Improving a nanobody against a PPOX class oxidoreductase

The target is a PPOX class F420-dependent oxidoreductase from Chloroflexota, possibly one domain of a larger protein.

Target sequence: MSGSPKPFVGLERQEYMSLTTFRKTGVPVSTPVWFAQAENRLYVLTDKKSGKVKRIRNNSAVTVAPCTSSGKLLGSAVEAQVRILPPEEESAAVRALNKKYSWKKKVFELMLVLQRSKRQNIYLEIVER

The binder is a 120-residue nanobody, starting from this sequence: QVQLQESGGGLVQAGGSLRLSCAASGSTSDIIGTGWYRQAPGKQRELLASILSVGTTKYADSVKDRFTISRDNAKNTVYLQINSLKPEDTAVYYCNSLQLLPDISVRDYWGQGTQVTVSS

Predicted structure:
Amino acid sequence: MSGSPKPFVGLERQEYMSLTTFRKTGVPVSTPVWFAQAENRLYVLTDKKSGKVKRIRNNSAVTVAPCTSSGKLLGSAVEAQVRILPPEEESAAVRALNKKYSWKKKVFELMLVLQRSKRQNIYLEIVER
Amino acid sequence: QVQLQESGGGLVQAGGSLRLSCAASGSTSDIIGTGWYRQAPGKQRELLASILSVGTTKYADSVKDRFTISRDNAKNTVYLQINSLKPEDTAVYYCNSLQLLPDISVRDYWGQGTQVTVSS
Repeated sequence: MSGSPKPFVGLERQEYMSLTTFRKTGVPVSTPVWFAQAENRLYVLTDKKSGKVKRIRNNSAVTVAPCTSSGKLLGSAVEAQVRILPPEEESAAVRALNKKYSWKKKVFELMLVLQRSKRQNIYLEIVER
Repeated sequence: QVQLQESGGGLVQAGGSLRLSCAASGSTSDIIGTGWYRQAPGKQRELLASILSVGTTKYADSVKDRFTISRDNAKNTVYLQINSLKPEDTAVYYCNSLQLLPDISVRDYWGQGTQVTVSS
């Protein structure tokens, strides 16, 4: 489908997006996250035990918007759906995030290992609804 | 929060050297790495060197023979020693530090930059 609008056009050239997830009560919680876009998908690396992942397991409907590193919104929110990637489907996310964040992703991963916590990295795949 | 201030830039003749400083203030104990970048007019910002809080360093191939990154933990300052400068090294030099947040996420901070101008 040539000529179709690309999803997430407001996120081009952005380092952070505000990922809004919802508590069981419906209360929104927004956090700035790193993301990488490949084709019509966004990928996010996060901790399996994070609050955002707990909320996503309950409700996979989310919104995304461009933001600063401190979370100040730079554009409109887009309604999206999130899936937690199984390990065998993570390769595209790994490549996209490595390309965009380079040494920063490597140091982040190293520091999580050094904390000797029981954290586990997971990847999120986000598509427009 | 973390604030970064670059200093040490200026005008220098080709073949000369400068030592750039990136002084950090605020919640500096949570900084896990710092990178030095430069941006010449009309070009994209490029990564030159990085140093992790554990001491590991990495360099872009274009500068690894001439640039050295180091850290003074007592002063919360990361240095970039830039030697054998060439006119093509003329750029604004920026530092960027990563802060690890409690929710196992990261935030980065940029300094305002310091101008390096190399005359032939």

Numbering runs sequentially along each chain. The target site combines a helical stretch, from Trp103 to Gln115, with strands and loops bearing Tyr16, Trp34, Asp47, Ser69 and Arg119.

All structures and binding effects described here are computed, not measured. Each candidate is made from the template, the best design so far, and compared with it. The first template is the starting nanobody, which has no reliably modelled position on the target.

We begin with Asp108Lys in the binder's CDR3, and the result is a predicted loss of binding relative to the template. The mutation reverses a charge, but neither version docks convincingly, so there are no contacts to explain the difference.

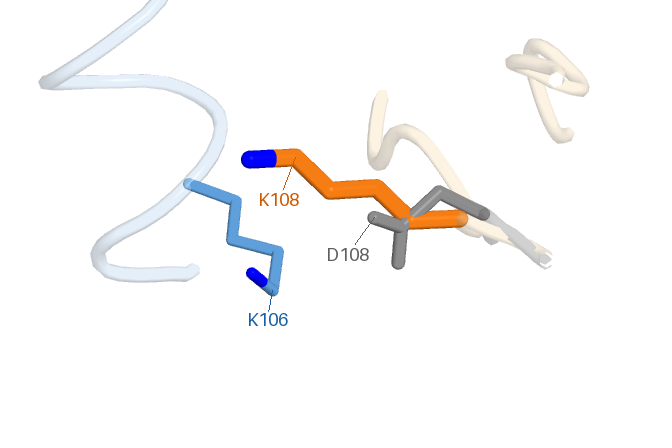
Asp108Lys near target Lys106, with the old binder overlaid on the new pose, the old side chain gray, the new one orange and the target blue. Only one of the repeated predictions is pictured each time, with dashes for its possible hydrogen bonds; the text follows the consensus of the predictions, so the two can differ.

Ile32Trp in CDR1, paired with Leu98Phe in CDR3, likely disfavors complex formation. Two aliphatic side chains become larger aromatics, yet the placement stays uncertain and their effects cannot be separated.

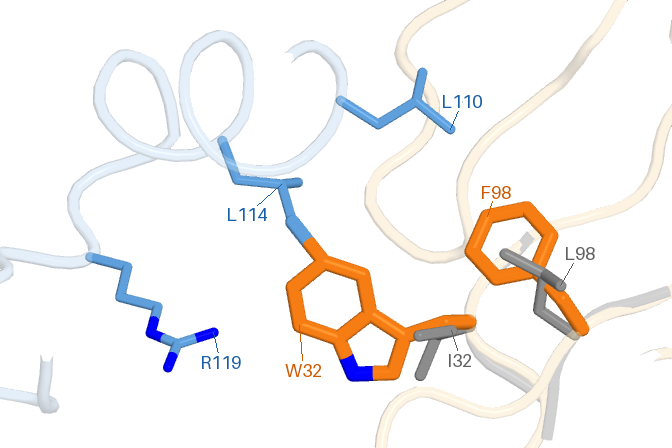
Ile32Trp and Leu98Phe with target Leu110, Leu114 and Arg119, the old binder overlaid on the new pose.

For Leu52Tyr in CDR2, the computation gives much tighter binding. The nanobody now takes up a well-defined position, with the tyrosine resting against target Val107 and Leu110. Its broad ring plausibly covers this nonpolar helix face better than leucine can. This candidate becomes the template.

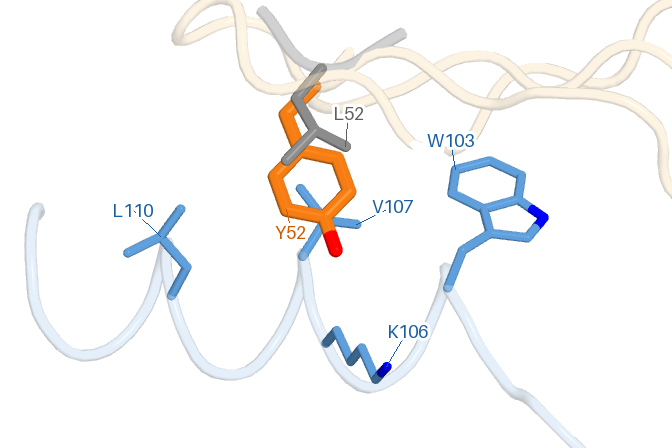
Leu52Tyr with target Trp103, Lys106, Val107 and Leu110.

Testing Val54Ala, also in CDR2, gives a predicted loss against the new template. Valine only grazes target Leu110 and Leu114, while alanine makes no lasting contact, and binder Tyr52 loses its packing against Leu110. Even a peripheral side chain may help hold its neighbor in place.

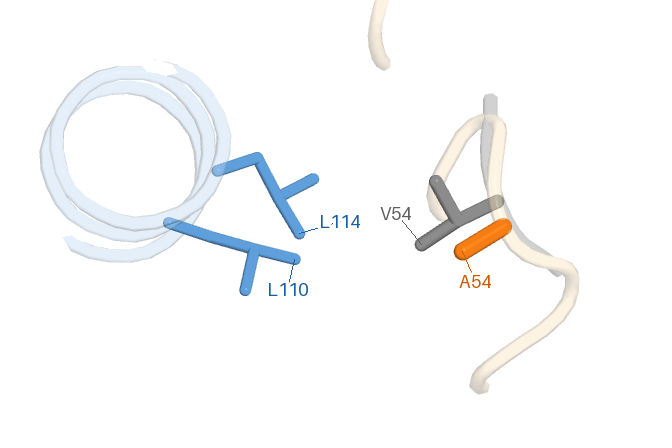
Val54Ala with target Leu110 and Leu114.

Ile32Phe together with Thr34Asp, both in CDR1, likely disfavors complex formation strongly. In the template, the isoleucine lies against target Val107 and Met111, and the threonine brushes target Trp103. With added bulk and a new charge beside these nonpolar residues, the model no longer places the binder reliably.

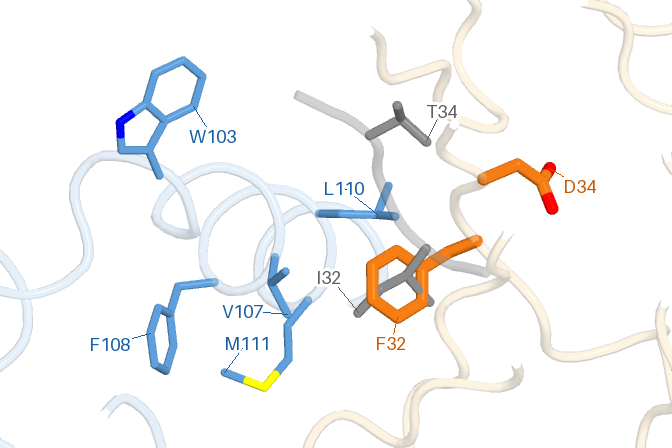
Ile32Phe and Thr34Asp with target Trp103, Val107, Phe108, Leu110 and Met111.

Ile32Phe alone is computed to bind far more weakly. The defined pose disappears again, so this mutation is sufficient for such a loss without Thr34Asp. The space beside target Val107 and Met111 seems to fit a branched aliphatic side chain better than a ring, in keeping with the earlier candidate carrying tryptophan here.

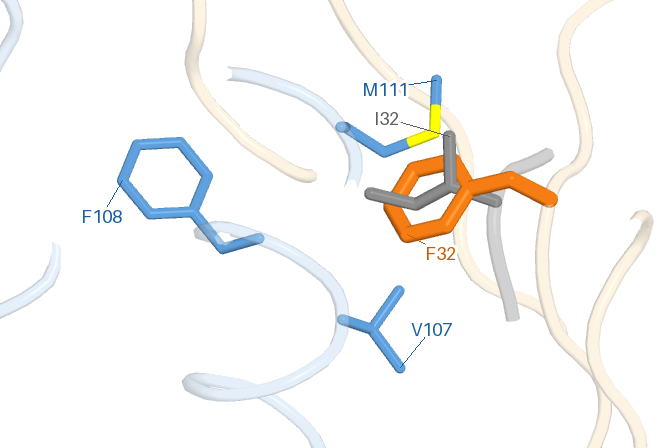
Ile32Phe with target Val107, Phe108 and Met111.

For the CDR2 pair Tyr52Arg and Ser53His, the result is a large predicted loss. Arginine puts a charge where the ring meets target Val107 and Leu110, and histidine enlarges a residue that just reaches target Met111. Either could account for the failure to dock consistently.

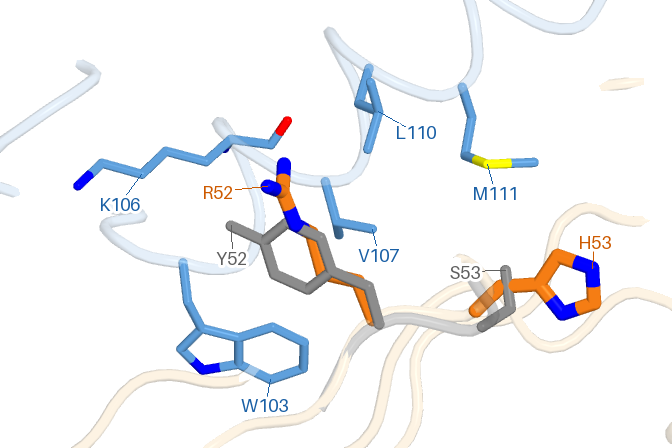
Tyr52Arg and Ser53His, overlaid on the template's pose, with target Trp103, Lys106, Val107, Leu110 and Met111.

Combining Leu98Trp and Arg107Trp in CDR3 is expected to hinder complex formation severely. The template's leucine nestles against target Trp34 and Lys104, and its arginine lies along target Ser69 and Ser70. With two tryptophans, no dependable pose remains. Crowding is a reasonable guess, though it cannot be assigned to either position.

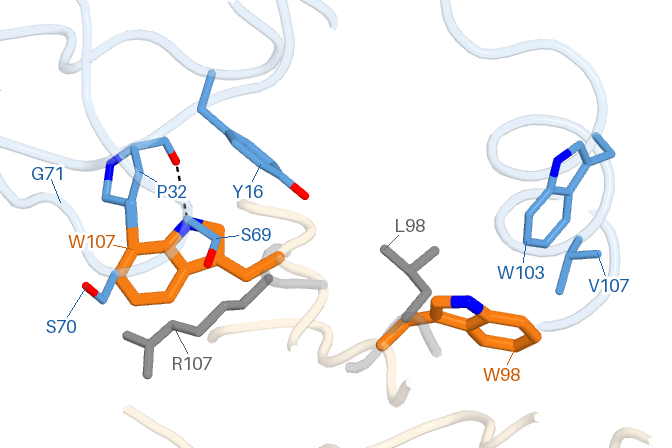
Leu98Trp and Arg107Trp with target Tyr16, Pro32, Ser69, Ser70, Trp103 and Val107.

Leu98Pro on its own yields much weaker computed binding, again without a settled pose. Proline shortens the side chain that reaches target Trp34 and Lys104, and it constrains the backbone near the base of CDR3. Since the candidates with aromatics here also lose ground, leucine's size and shape may suit this spot particularly well.

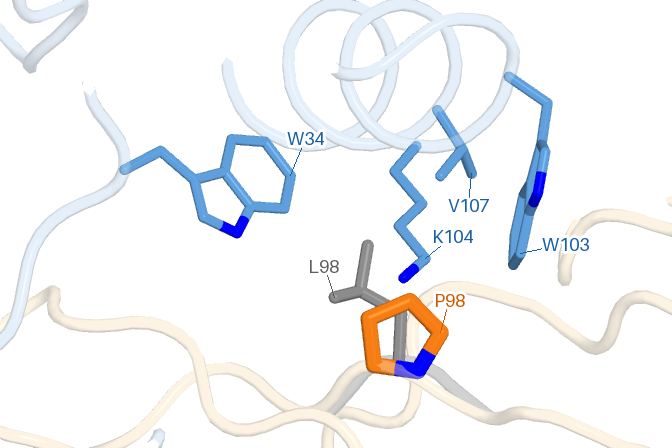
Leu98Pro, overlaid on the template's pose, with target Trp34, Trp103, Lys104 and Val107.

With Thr34Ser in CDR1, predicted binding is on a par with the template. Serine skims target Trp103 just as threonine does, suggesting that the extra methyl group contributes little. The template keeps its threonine.

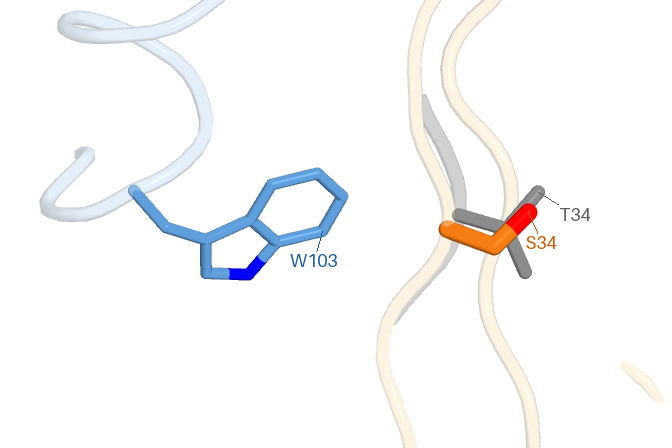
Thr34Ser with target Trp103.

Ile104Asn in CDR3 likely favors complex formation by a wide margin. Isoleucine presses against target Asp47, Phe108, Leu112 and Arg119, a partly charged setting for a hydrocarbon side chain. Asparagine retains the Leu112 contact and forms a hydrogen bond to target Ser117, although binder Asp108 loses a backbone hydrogen bond to target Tyr16. A neutral amide appears better matched to this mixed surface, and the mutation joins Leu52Tyr in the template.

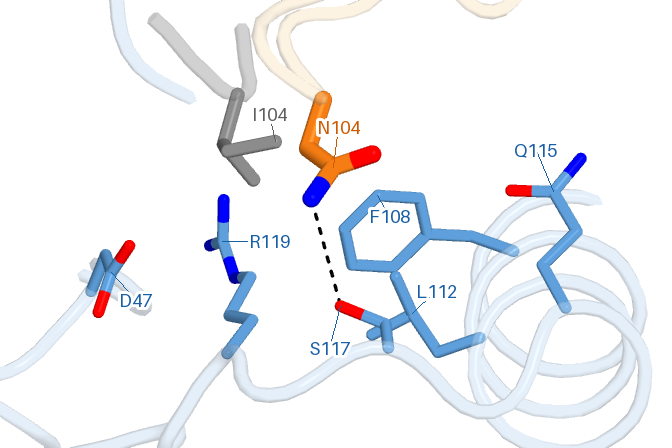
Ile104Asn with target Asp47, Phe108, Leu112, Gln115, Ser117 and Arg119.

For Ser50Asp in CDR2 with Asp103His in CDR3, computed binding is far weaker and the pose becomes uncertain. The template's Ser50 sits against target Trp103, while its Asp103 has no stable partner. Forcing a carboxylate against the tryptophan ring could be costly, but this candidate does not separate the two mutations.

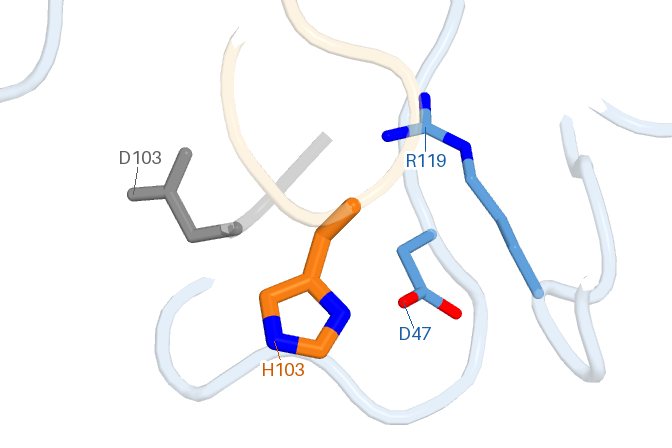
Asp103His, overlaid on the template's pose, with target Asp47 and Arg119.

The CDR3 combination of Asn104Leu and Val106Ser produces a large predicted loss. Leucine cannot make the asparagine's hydrogen bond to target Ser117, and serine removes nonpolar bulk that valine sets against target Tyr16, Trp34 and Phe108. Both may be mismatches, and the binder loses its defined placement.

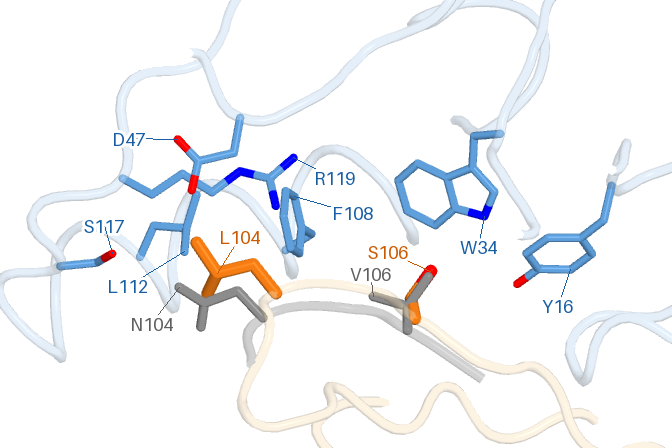
Asn104Leu and Val106Ser, overlaid on the template's pose, with target Tyr16, Trp34, Asp47, Phe108, Leu112, Ser117 and Arg119.

Ser50Gly in CDR2 plus Asp108Tyr in CDR3 likely works strongly against complex formation, leaving no trustworthy pose. Glycine removes the side chain that meets target Trp103. The replaced aspartate forms a salt bridge with target Lys104, a hydrogen bond to Tyr16 and a backbone hydrogen bond to Ser69. Losing its charge would fit the earlier result with lysine here, though Ser50Gly may also contribute.

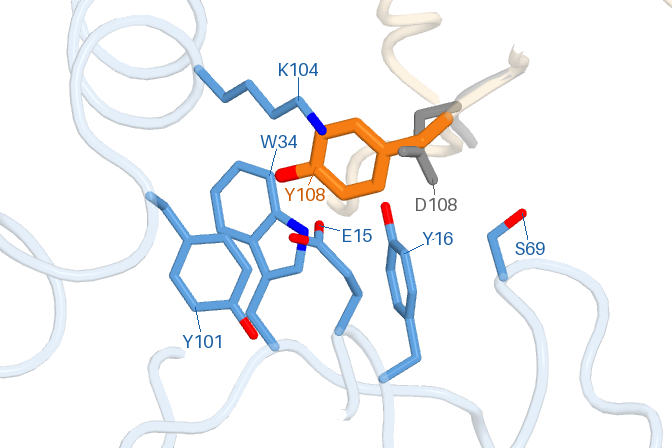
Asp108Tyr, overlaid on the template's pose, with target Glu15, Tyr16, Trp34, Ser69, Tyr101 and Lys104.

Asp103His with Val106Pro, both in CDR3, gives tighter computed binding. Histidine forms a hydrogen bond to target Asp47, an unsuitable partner for the former aspartate. Proline keeps valine's packing against target Trp34 and Phe108, adds a backbone hydrogen bond to Tyr16, and may stiffen the loop.

The neighbors adjust too. Binder Ser105 gains contact with target Val33 and a hydrogen bond to the Trp34 backbone, and binder Ile32 reaches target Phe108. In exchange, binder Tyr52 and Leu98 lose contact with target Trp103, and binder Asn104 releases target Ser117. Both mutations enter the template and share the credit. Because histidine is tolerated here, Ser50Asp becomes the likelier cause of the earlier paired loss.

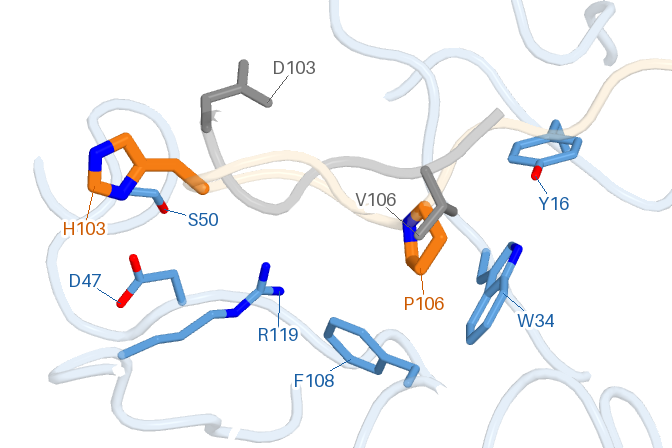
Asp103His and Val106Pro with target Tyr16, Trp34, Asp47, Ser50, Phe108 and Arg119.

For Thr34Pro in CDR1, the result is a large predicted loss. The light touch on target Trp103 vanishes, binder Ile32 leaves target Phe108, and binder Tyr52 leaves target Leu110. New packing, such as binder Tyr37 against target Trp103, does not compensate. Since serine is tolerated here, proline may be distorting the backbone that supports the neighboring contacts.

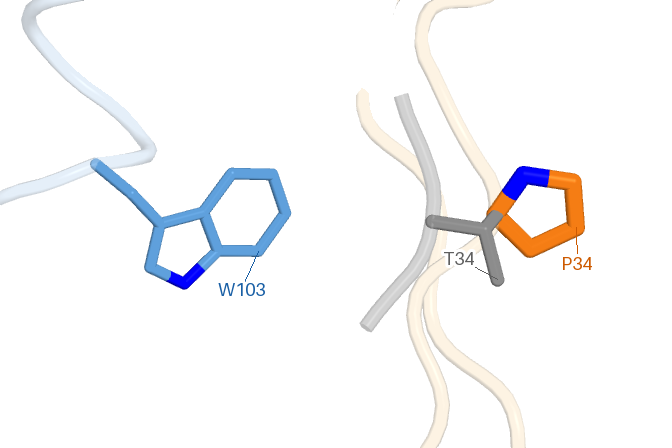
Thr34Pro with target Trp103.

The best design overall carries Leu52Tyr, Asp103His, Ile104Asn and Val106Pro. It has a confidently modelled interface and is predicted to bind far better than the starting nanobody.

Final sequence: QVQLQESGGGLVQAGGSLRLSCAASGSTSDIIGTGWYRQAPGKQRELLASIYSVGTTKYADSVKDRFTISRDNAKNTVYLQINSLKPEDTAVYYCNSLQLLPHNSPRDYWGQGTQVTVSS

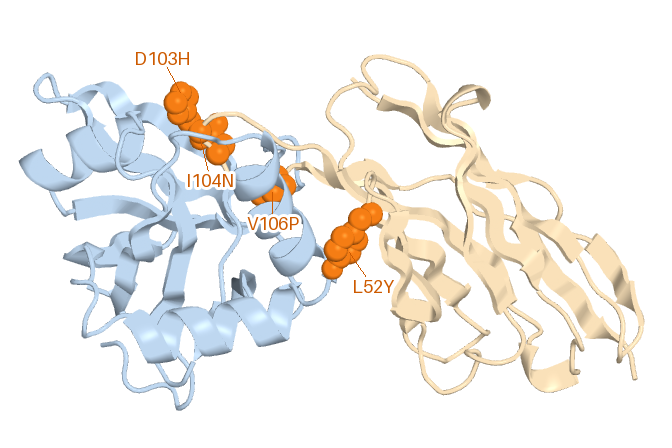
The final complex, with the target pale blue, the binder pale orange and the side chains that differ from the start as orange spheres.

Against the target's helical stretch, the predictions favor closely fitted nonpolar side chains. Binder Tyr52 covers target Val107 and Leu110, binder Ile32 meets target Val107, Phe108 and Met111, and binder Val54 is worth keeping at the edge. Target Trp103 is held by the binder's small Ser50, its framework Leu47 and a hydrogen bond from its Tyr37. In CDR3, Leu98 and Pro106 pack against target Trp34, while Leu100 and Pro106 meet target Phe108.

Over the neighboring surface, the predictions favor matched polar groups. Binder His103 hydrogen-bonds to target Asp47, and binder Ser105 to the backbone of target Trp34. Binder Asn104, in the final model, bonds to target Lys52 and through its backbone to Arg119. The binder's acidic Asp108 pairs with target Lys104 and also engages Tyr16 and Ser69.

The clearest things to avoid in the binder are phenylalanine at position 32, proline at 34 or 98, and alanine at 54. With less certainty, the predictions also discourage a charge at 50 or 52, aromatic bulk at 98, a hydrocarbon side chain at 104, a small polar one at 106, and removal of the acid at 108.